Fitting a helical minibinder to Bcl-2-like protein 15

This site on Bcl-2-like protein 15 from Cypriniformes posed a problem of mixed chemistry: its helices displayed hydrophobic side chains among charged ones, and a binder had to cover the first while accommodating the second. Every structure and outcome here was computed rather than measured, so each statement about binding is a prediction from a modelled interface.

Target sequence: MAAADFQKQTCDVIHCLLQYNELHFDMVESDGPEDENSFDPIKIASKLRELGDDYDERVIQPLMKNVQKAAADQVMTAFSDSVESLCKMWVVERAEVASEKQLLKAAITLGLFMTKNCPDKTNVVEVAMMGFINNRLTNWIAEQGGWVSFSKNSM

Starting binder, 93 residues: SSELAEDTKLIIELLYRAKRNIIKLLSSGEVSPERLKELVNNFFDEEDQRKFIRLVLGSDEESEKIVEELMKIVKEMKKELLELIKEYAKEKQ

Backbone model:
Amino acid sequence: MAAADFQKQTCDVIHCLLQYNELHFDMVESDGPEDENSFDPIKIASKLRELGDDYDERVIQPLMKNVQKAAADQVMTAFSDSVESLCKMWVVERAEVASEKQLLKAAITLGLFMTKNCPDKTNVVEVAMMGFINNRLTNWIAEQGGWVSFSKNSM
Amino acid sequence: SSELAEDTKLIIELLYRAKRNIIKLLSSGEVSPERLKELVNNFFDEEDQRKFIRLVLGSDEESEKIVEELMKIVKEMKKELLELIKEYAKEKQ
Repeated sequence: MAAADFQKQTCDVIHCLLQYNELHFDMVESDGPEDENSFDPIKIASKLRELGDDYDERVIQPLMKNVQKAAADQVMTAFSDSVESLCKMWVVERAEVASEKQLLKAAITLGLFMTKNCPDKTNVVEVAMMGFINNRLTNWIAEQGGWVSFSKNSM
Repeated sequence: SSELAEDTKLIIELLYRAKRNIIKLLSSGEVSPERLKELVNNFFDEEDQRKFIRLVLGSDEESEKIVEELMKIVKEMKKELLELIKEYAKEKQ
């Protein structure tokens, strides 16, 4: 898969994840037939929402404040560092191995939390998430079979 | 300021939460001493913690004084936890 195609797919998936509400996802689940090998960003985003775990707000709030306070040219760095910090806490609390899957879960969790609590920042968070995924998770997602693999049974 | 004090309190709570969870893992006996040392070194890495604390508190002069005080706590917790793990490993021989 060419890098430009993957980046466009990432943009489409993250846009659906953060900009579509629960009603859109409910309507998608009711439509039955699907091509298992086709790229469906709404279906992928629905599956990614299942990875976004609820979590103790006391852990997420300082991370969210850091992203909210960041200057426009620093938002991506602030988001990325907050995701790394959230993942480290989860590793300690759950005795889990640090992994790209845990980083993706942390990014989704922080992104959804910010969209819920700071909806006026949703577009900035969307750009930051796309940058994080492109910088840290591109190779790993490719190893999983690309974004299309996330519309099937999740790992 | 009031916001700086609240953010400082939250950082302290996060540090103590991490310490408490590591002690819980140590007491459980389900995690090896080598893995526990890895968890402590990764979470309480001084460079990473300083970066995180600066992100939350800011980097102005007032914030940097608090960053340095919090880094003393980070260093003490790291040392304490590594010593506890070492003592636990000796008892399990």

Three binder helices met the target. Leu10 and Leu14 in the first, Leu39 and Phe43 in the second, and Phe52 and Leu55 in the third supplied much of the packing, with salt bridges around them. Each step altered the baseline, the best design so far, and only improvements were carried forward.

The first step, E13D+A18D, weakened the predicted interaction. In the binder's first helix, Glu13 had formed a salt bridge with target Arg58, while Ala18 had grazed target Val92. Afterwards no reliable pose emerged. A carboxylate beside that valine may have been costly to strip of water, but the swaps came together, so neither could take the blame alone.

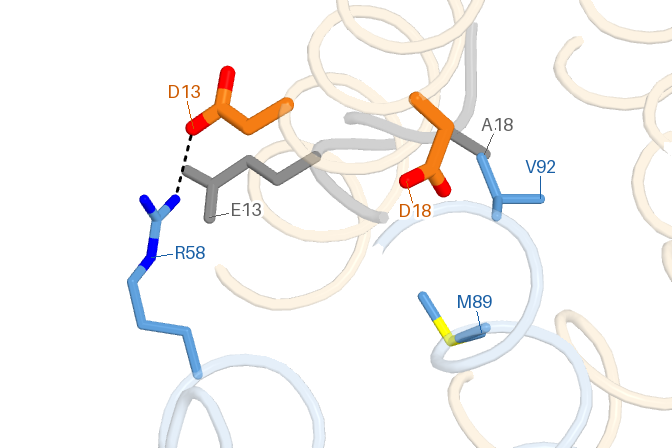
E13D+A18D near target Arg58, Met89 and Val92, with old side chains gray, new ones orange and target residues blue. Each close-up shows one of several predicted models, with close polar atoms joined by dashes; the text goes by what most predictions agree on, which may be fewer bonds.

According to the structural model, L25H increased binding, and it entered the baseline. Leu25, in the first helix, had rested against target Ala95. Histidine kept that contact, added target Arg94 and hydrogen-bonded to the backbone of target Val92 and Glu93, while binder Leu39 also reached Ala95. A helix end exposes backbone carbonyls, which probably suited a ring able to donate hydrogen bonds.

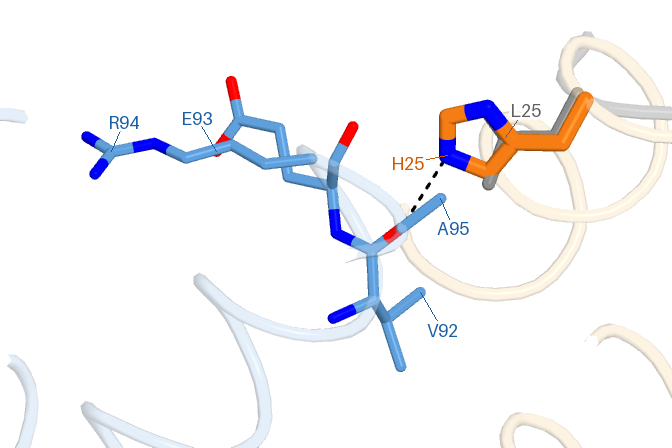
L25H beside target Val92, Glu93, Arg94 and Ala95.

With A18V+K51N, the complex was expected to form about as readily as before. Valine packed against target Val92, which alanine had only brushed. In the third helix, asparagine gave up Lys51's salt bridge to target Asp81, and elsewhere binder Leu14 lost target Val59. Gains and losses may have cancelled, or each may have been small.

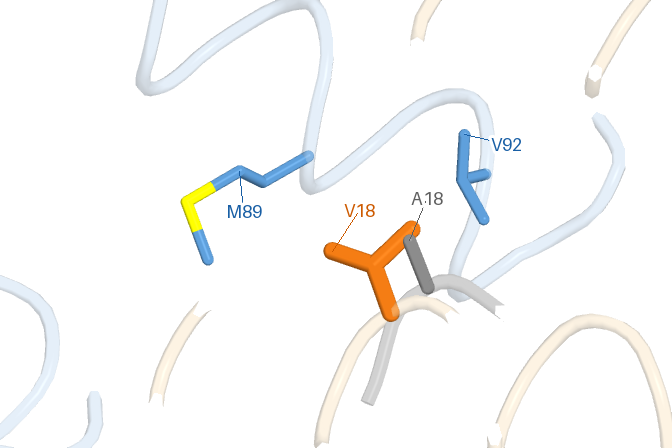
A18V beside target Met89 and Val92.

The swap V31I left the predicted interaction essentially alone. From a binder loop, the larger isoleucine settled against target Ala95, which valine had scarcely reached, but binder His25 lost its packing on target Arg94. Extra nonpolar surface here apparently offered no net benefit.

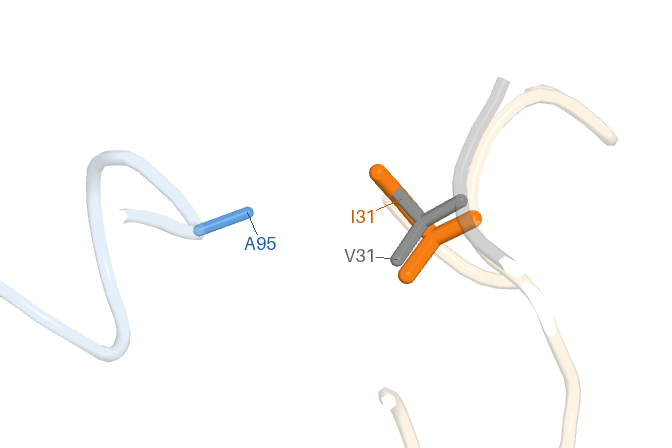
V31I beside target Ala95.

In the model, A18S left binding about the same. Serine, like alanine, made only glancing contact with target Val92, suggesting that a small, uncharged polar group was tolerable there.

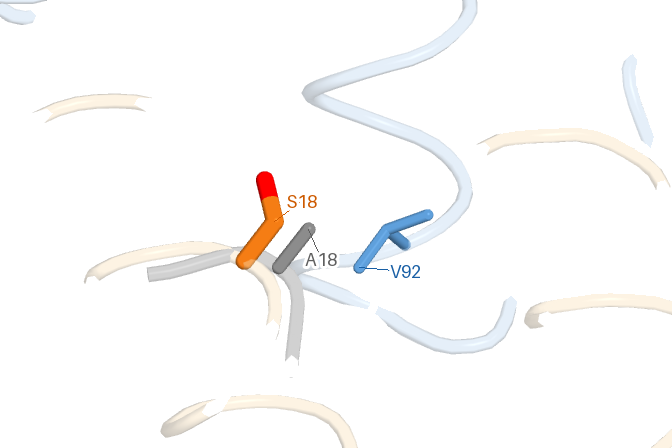
A18S beside target Val92.

After L14Q, the complex was predicted to form about as readily. Leu14 had packed against target Val59 and Met89. Glutamine retained Met89 and hydrogen-bonded to the backbone of Val59, perhaps repaying the lost hydrophobic contact.

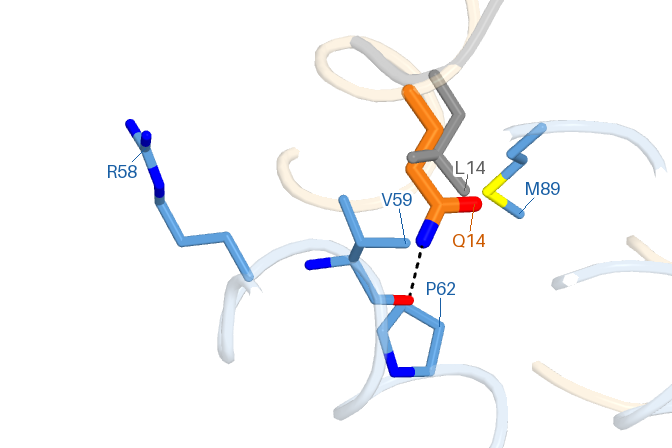
L14Q among target Arg58, Val59, Pro62 and Met89.

The thing to know about R35I is that it hardly altered the computed interaction. Arg35, in the second helix, had hydrogen-bonded to the backbone of target Glu96 and leaned on target Val97. Isoleucine lost both and merely skimmed target Ala95. Binder Val31 gained Ala95, and His25 lost target Arg94. The arginine's hold on this loop seemed dispensable.

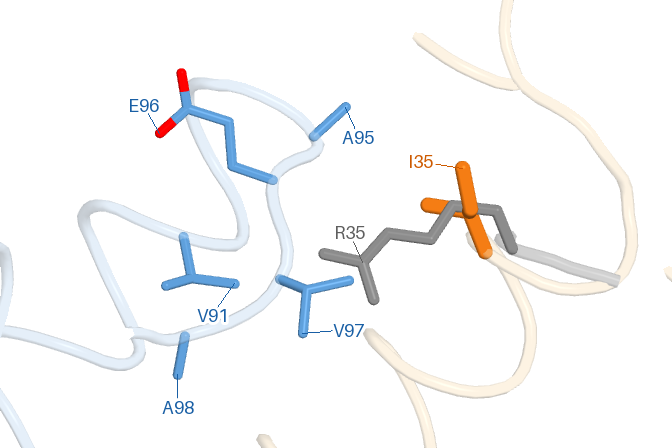
R35I near target Ala95, Glu96 and Val97.

According to the model, L39K greatly decreased binding. Leu39 had sat against target Val91 and Ala95, and with lysine the binder could not be placed with confidence. The likely cause was a charge forced onto a nonpolar patch, though no new contacts were available to confirm it.

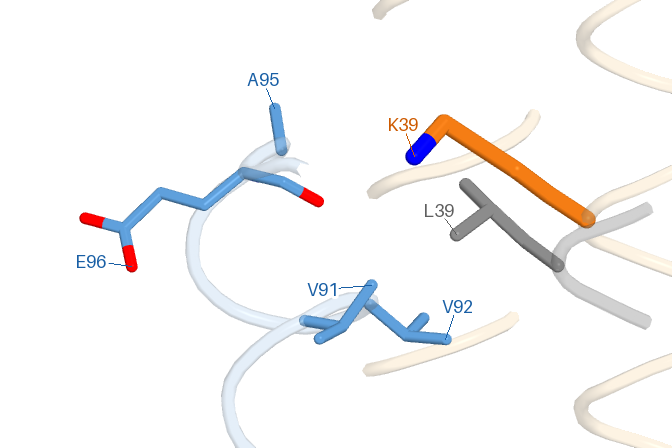
L39K near target Val91, Val92, Ala95 and Glu96.

With E13A, the complex was expected to form as readily as the baseline's. Alanine abandoned the salt bridge to target Arg58, and binder His25 slipped off target Arg94. The bridge apparently contributed little, which cast suspicion on Asp18 in the first step without proving the case.

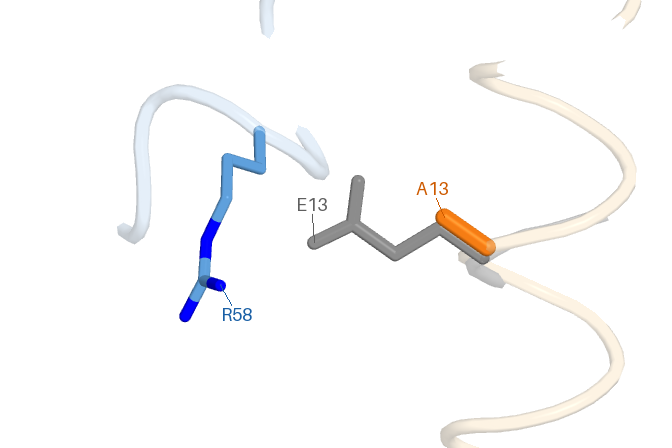
E13A beside target Arg58.

The swap N42D made little difference to the predicted interaction. Both side chains, in the second helix, lay at the fringe of target Lys88. The new negative charge formed no salt bridge, so mere proximity to a lysine seemed to earn nothing.

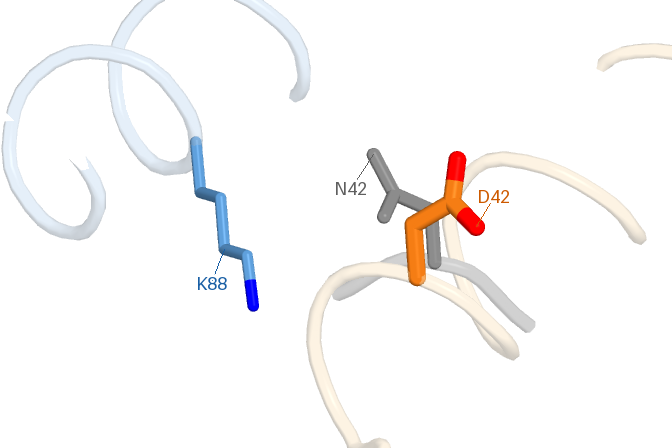
N42D beside target Lys88.

In the structural model, L55M greatly increased binding, and it joined L25H in the baseline. Like leucine, methionine packed against target Asn66 and Asp81. Binder Asn42 gained a backbone hydrogen bond to target Lys88, and binder Asp48 and Lys51 gained packing on Lys88 and Asp81, respectively. Meanwhile binder Glu3 lost its salt bridge to target Lys69, His25 lost target Arg94, and Phe52 lost target Leu63. The flexible, unbranched chain may have let the third helix settle better, but the contacts alone did not explain so large a gain.

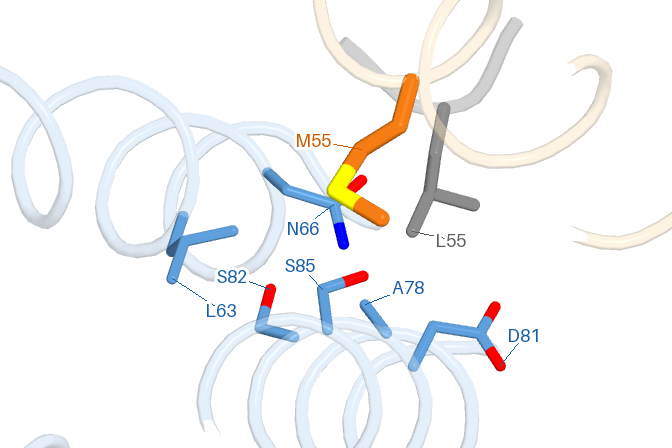
L55M among target Asn66, Ala78, Asp81 and Ser82.

After L10F+L14F, the complex was predicted to form more readily, and both swaps were kept. Leu10 had packed on target Pro62, and Phe10 added Leu63. Leu14 by now only grazed target Val59 and Met89, whereas Phe14 packed against both and Ser85. Binder Glu3 and Asp7 gained salt bridges to target Lys69, and Arg17 reached Val59, while binder Glu13, Arg35 and Phe52 lost their links to target Arg58, Glu96 and Met89, respectively. The rings plausibly filled the hydrophobic space between the target's helices, though this step could not divide the credit.

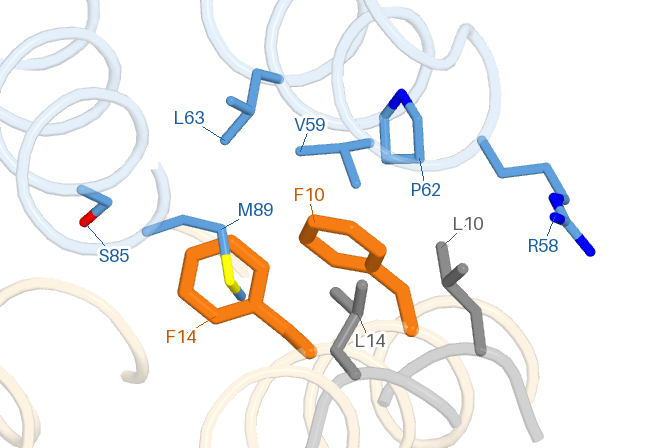
L10F+L14F among target Val59, Pro62, Leu63, Ser85 and Met89.

The thing to know about F10V is that it sharply weakened the predicted interaction. Valine retained target Pro62 but fell short of Leu63. Binder Phe14 lost target Ser85, and Asn42 and Asp48 lost contacts with target Lys88, although His25 and Arg35 regained target Arg94 and Glu96. A short, beta-branched side chain probably left this space underfilled.

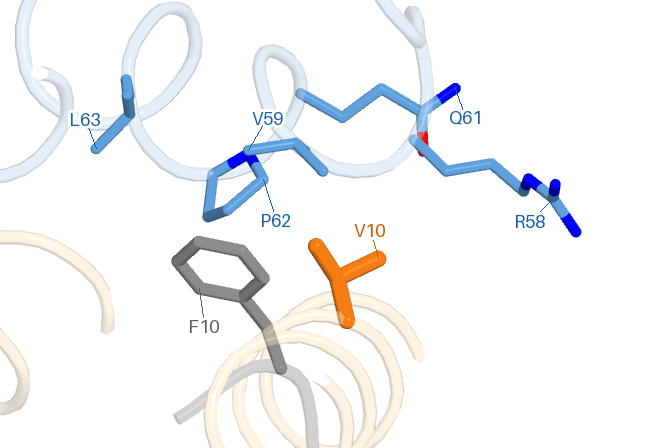
F10V near target Val59, Pro62 and Leu63.

According to the model, E6F+F43A greatly decreased binding. Glu6, in the first helix, had hardly met target Lys65, and phenylalanine there found no lasting partner. Phe43 had covered target Lys88, Met89 and Val92, whereas alanine just brushed Val92. Binder Phe10 also lost target Leu63, and salt bridges to target Lys69 and Glu93, from Glu3 and Arg17, broke. Removing the Phe43 ring was the likelier cause, but it was never tested alone.

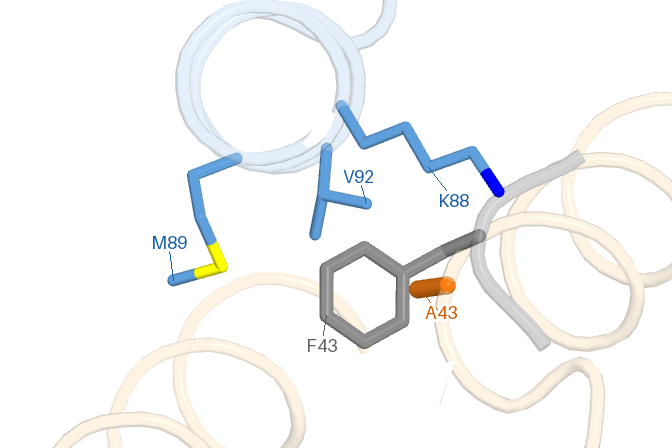
F43A beside target Lys88, Met89 and Val92.

With N21R, the complex was expected to form about as readily. Asn21, in the first helix, had packed against target Glu93. Arginine kept that contact, hydrogen-bonded to the same residue's backbone and reached target Val92. The cost of ordering a long side chain may have offset these additions.

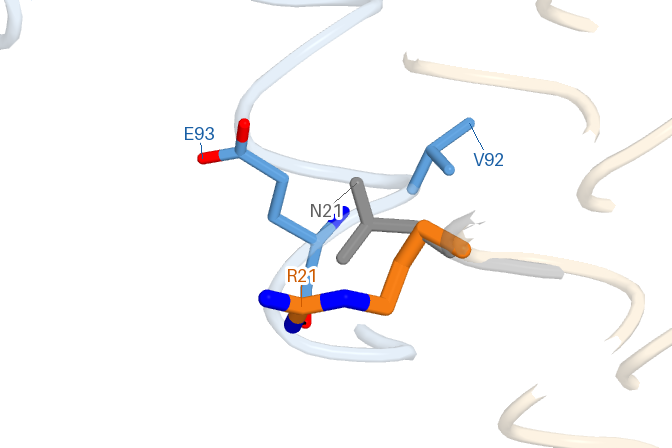
N21R beside target Val92 and Glu93.

The best design overall carried L10F+L14F+L25H+L55M and was predicted to bind far better than the start, through a confidently modelled interface.

Final sequence: SSELAEDTKFIIEFLYRAKRNIIKHLSSGEVSPERLKELVNNFFDEEDQRKFIRMVLGSDEESEKIVEELMKIVKEMKKELLELIKEYAKEKQ

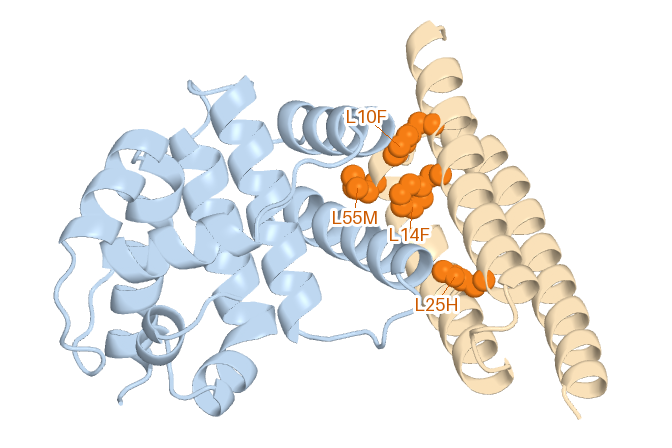
The final complex, with the target pale blue, the binder pale orange and the side chains of L10F+L14F+L25H+L55M as orange spheres.

For this target, the predictions favored a substantial hydrophobic center: aromatic rings at binder positions 10 and 14 against target Val59, Pro62, Leu63 and Met89, probably another at 43 over Lys88, Met89 and Val92, and leucine at 39 against Val91 and Ala95. On the flanks they favored methionine at binder position 55, near target Asn66 and Asp81, and histidine at 25, bonding to the target's backbone at Val92 and Glu93. They were indifferent to the single swaps at binder positions 13, 21, 31, 35 and 42. They argued against a positive charge at 39, a small side chain at 10 and, less certainly, a carboxylate at 18 or removal of the ring at 43.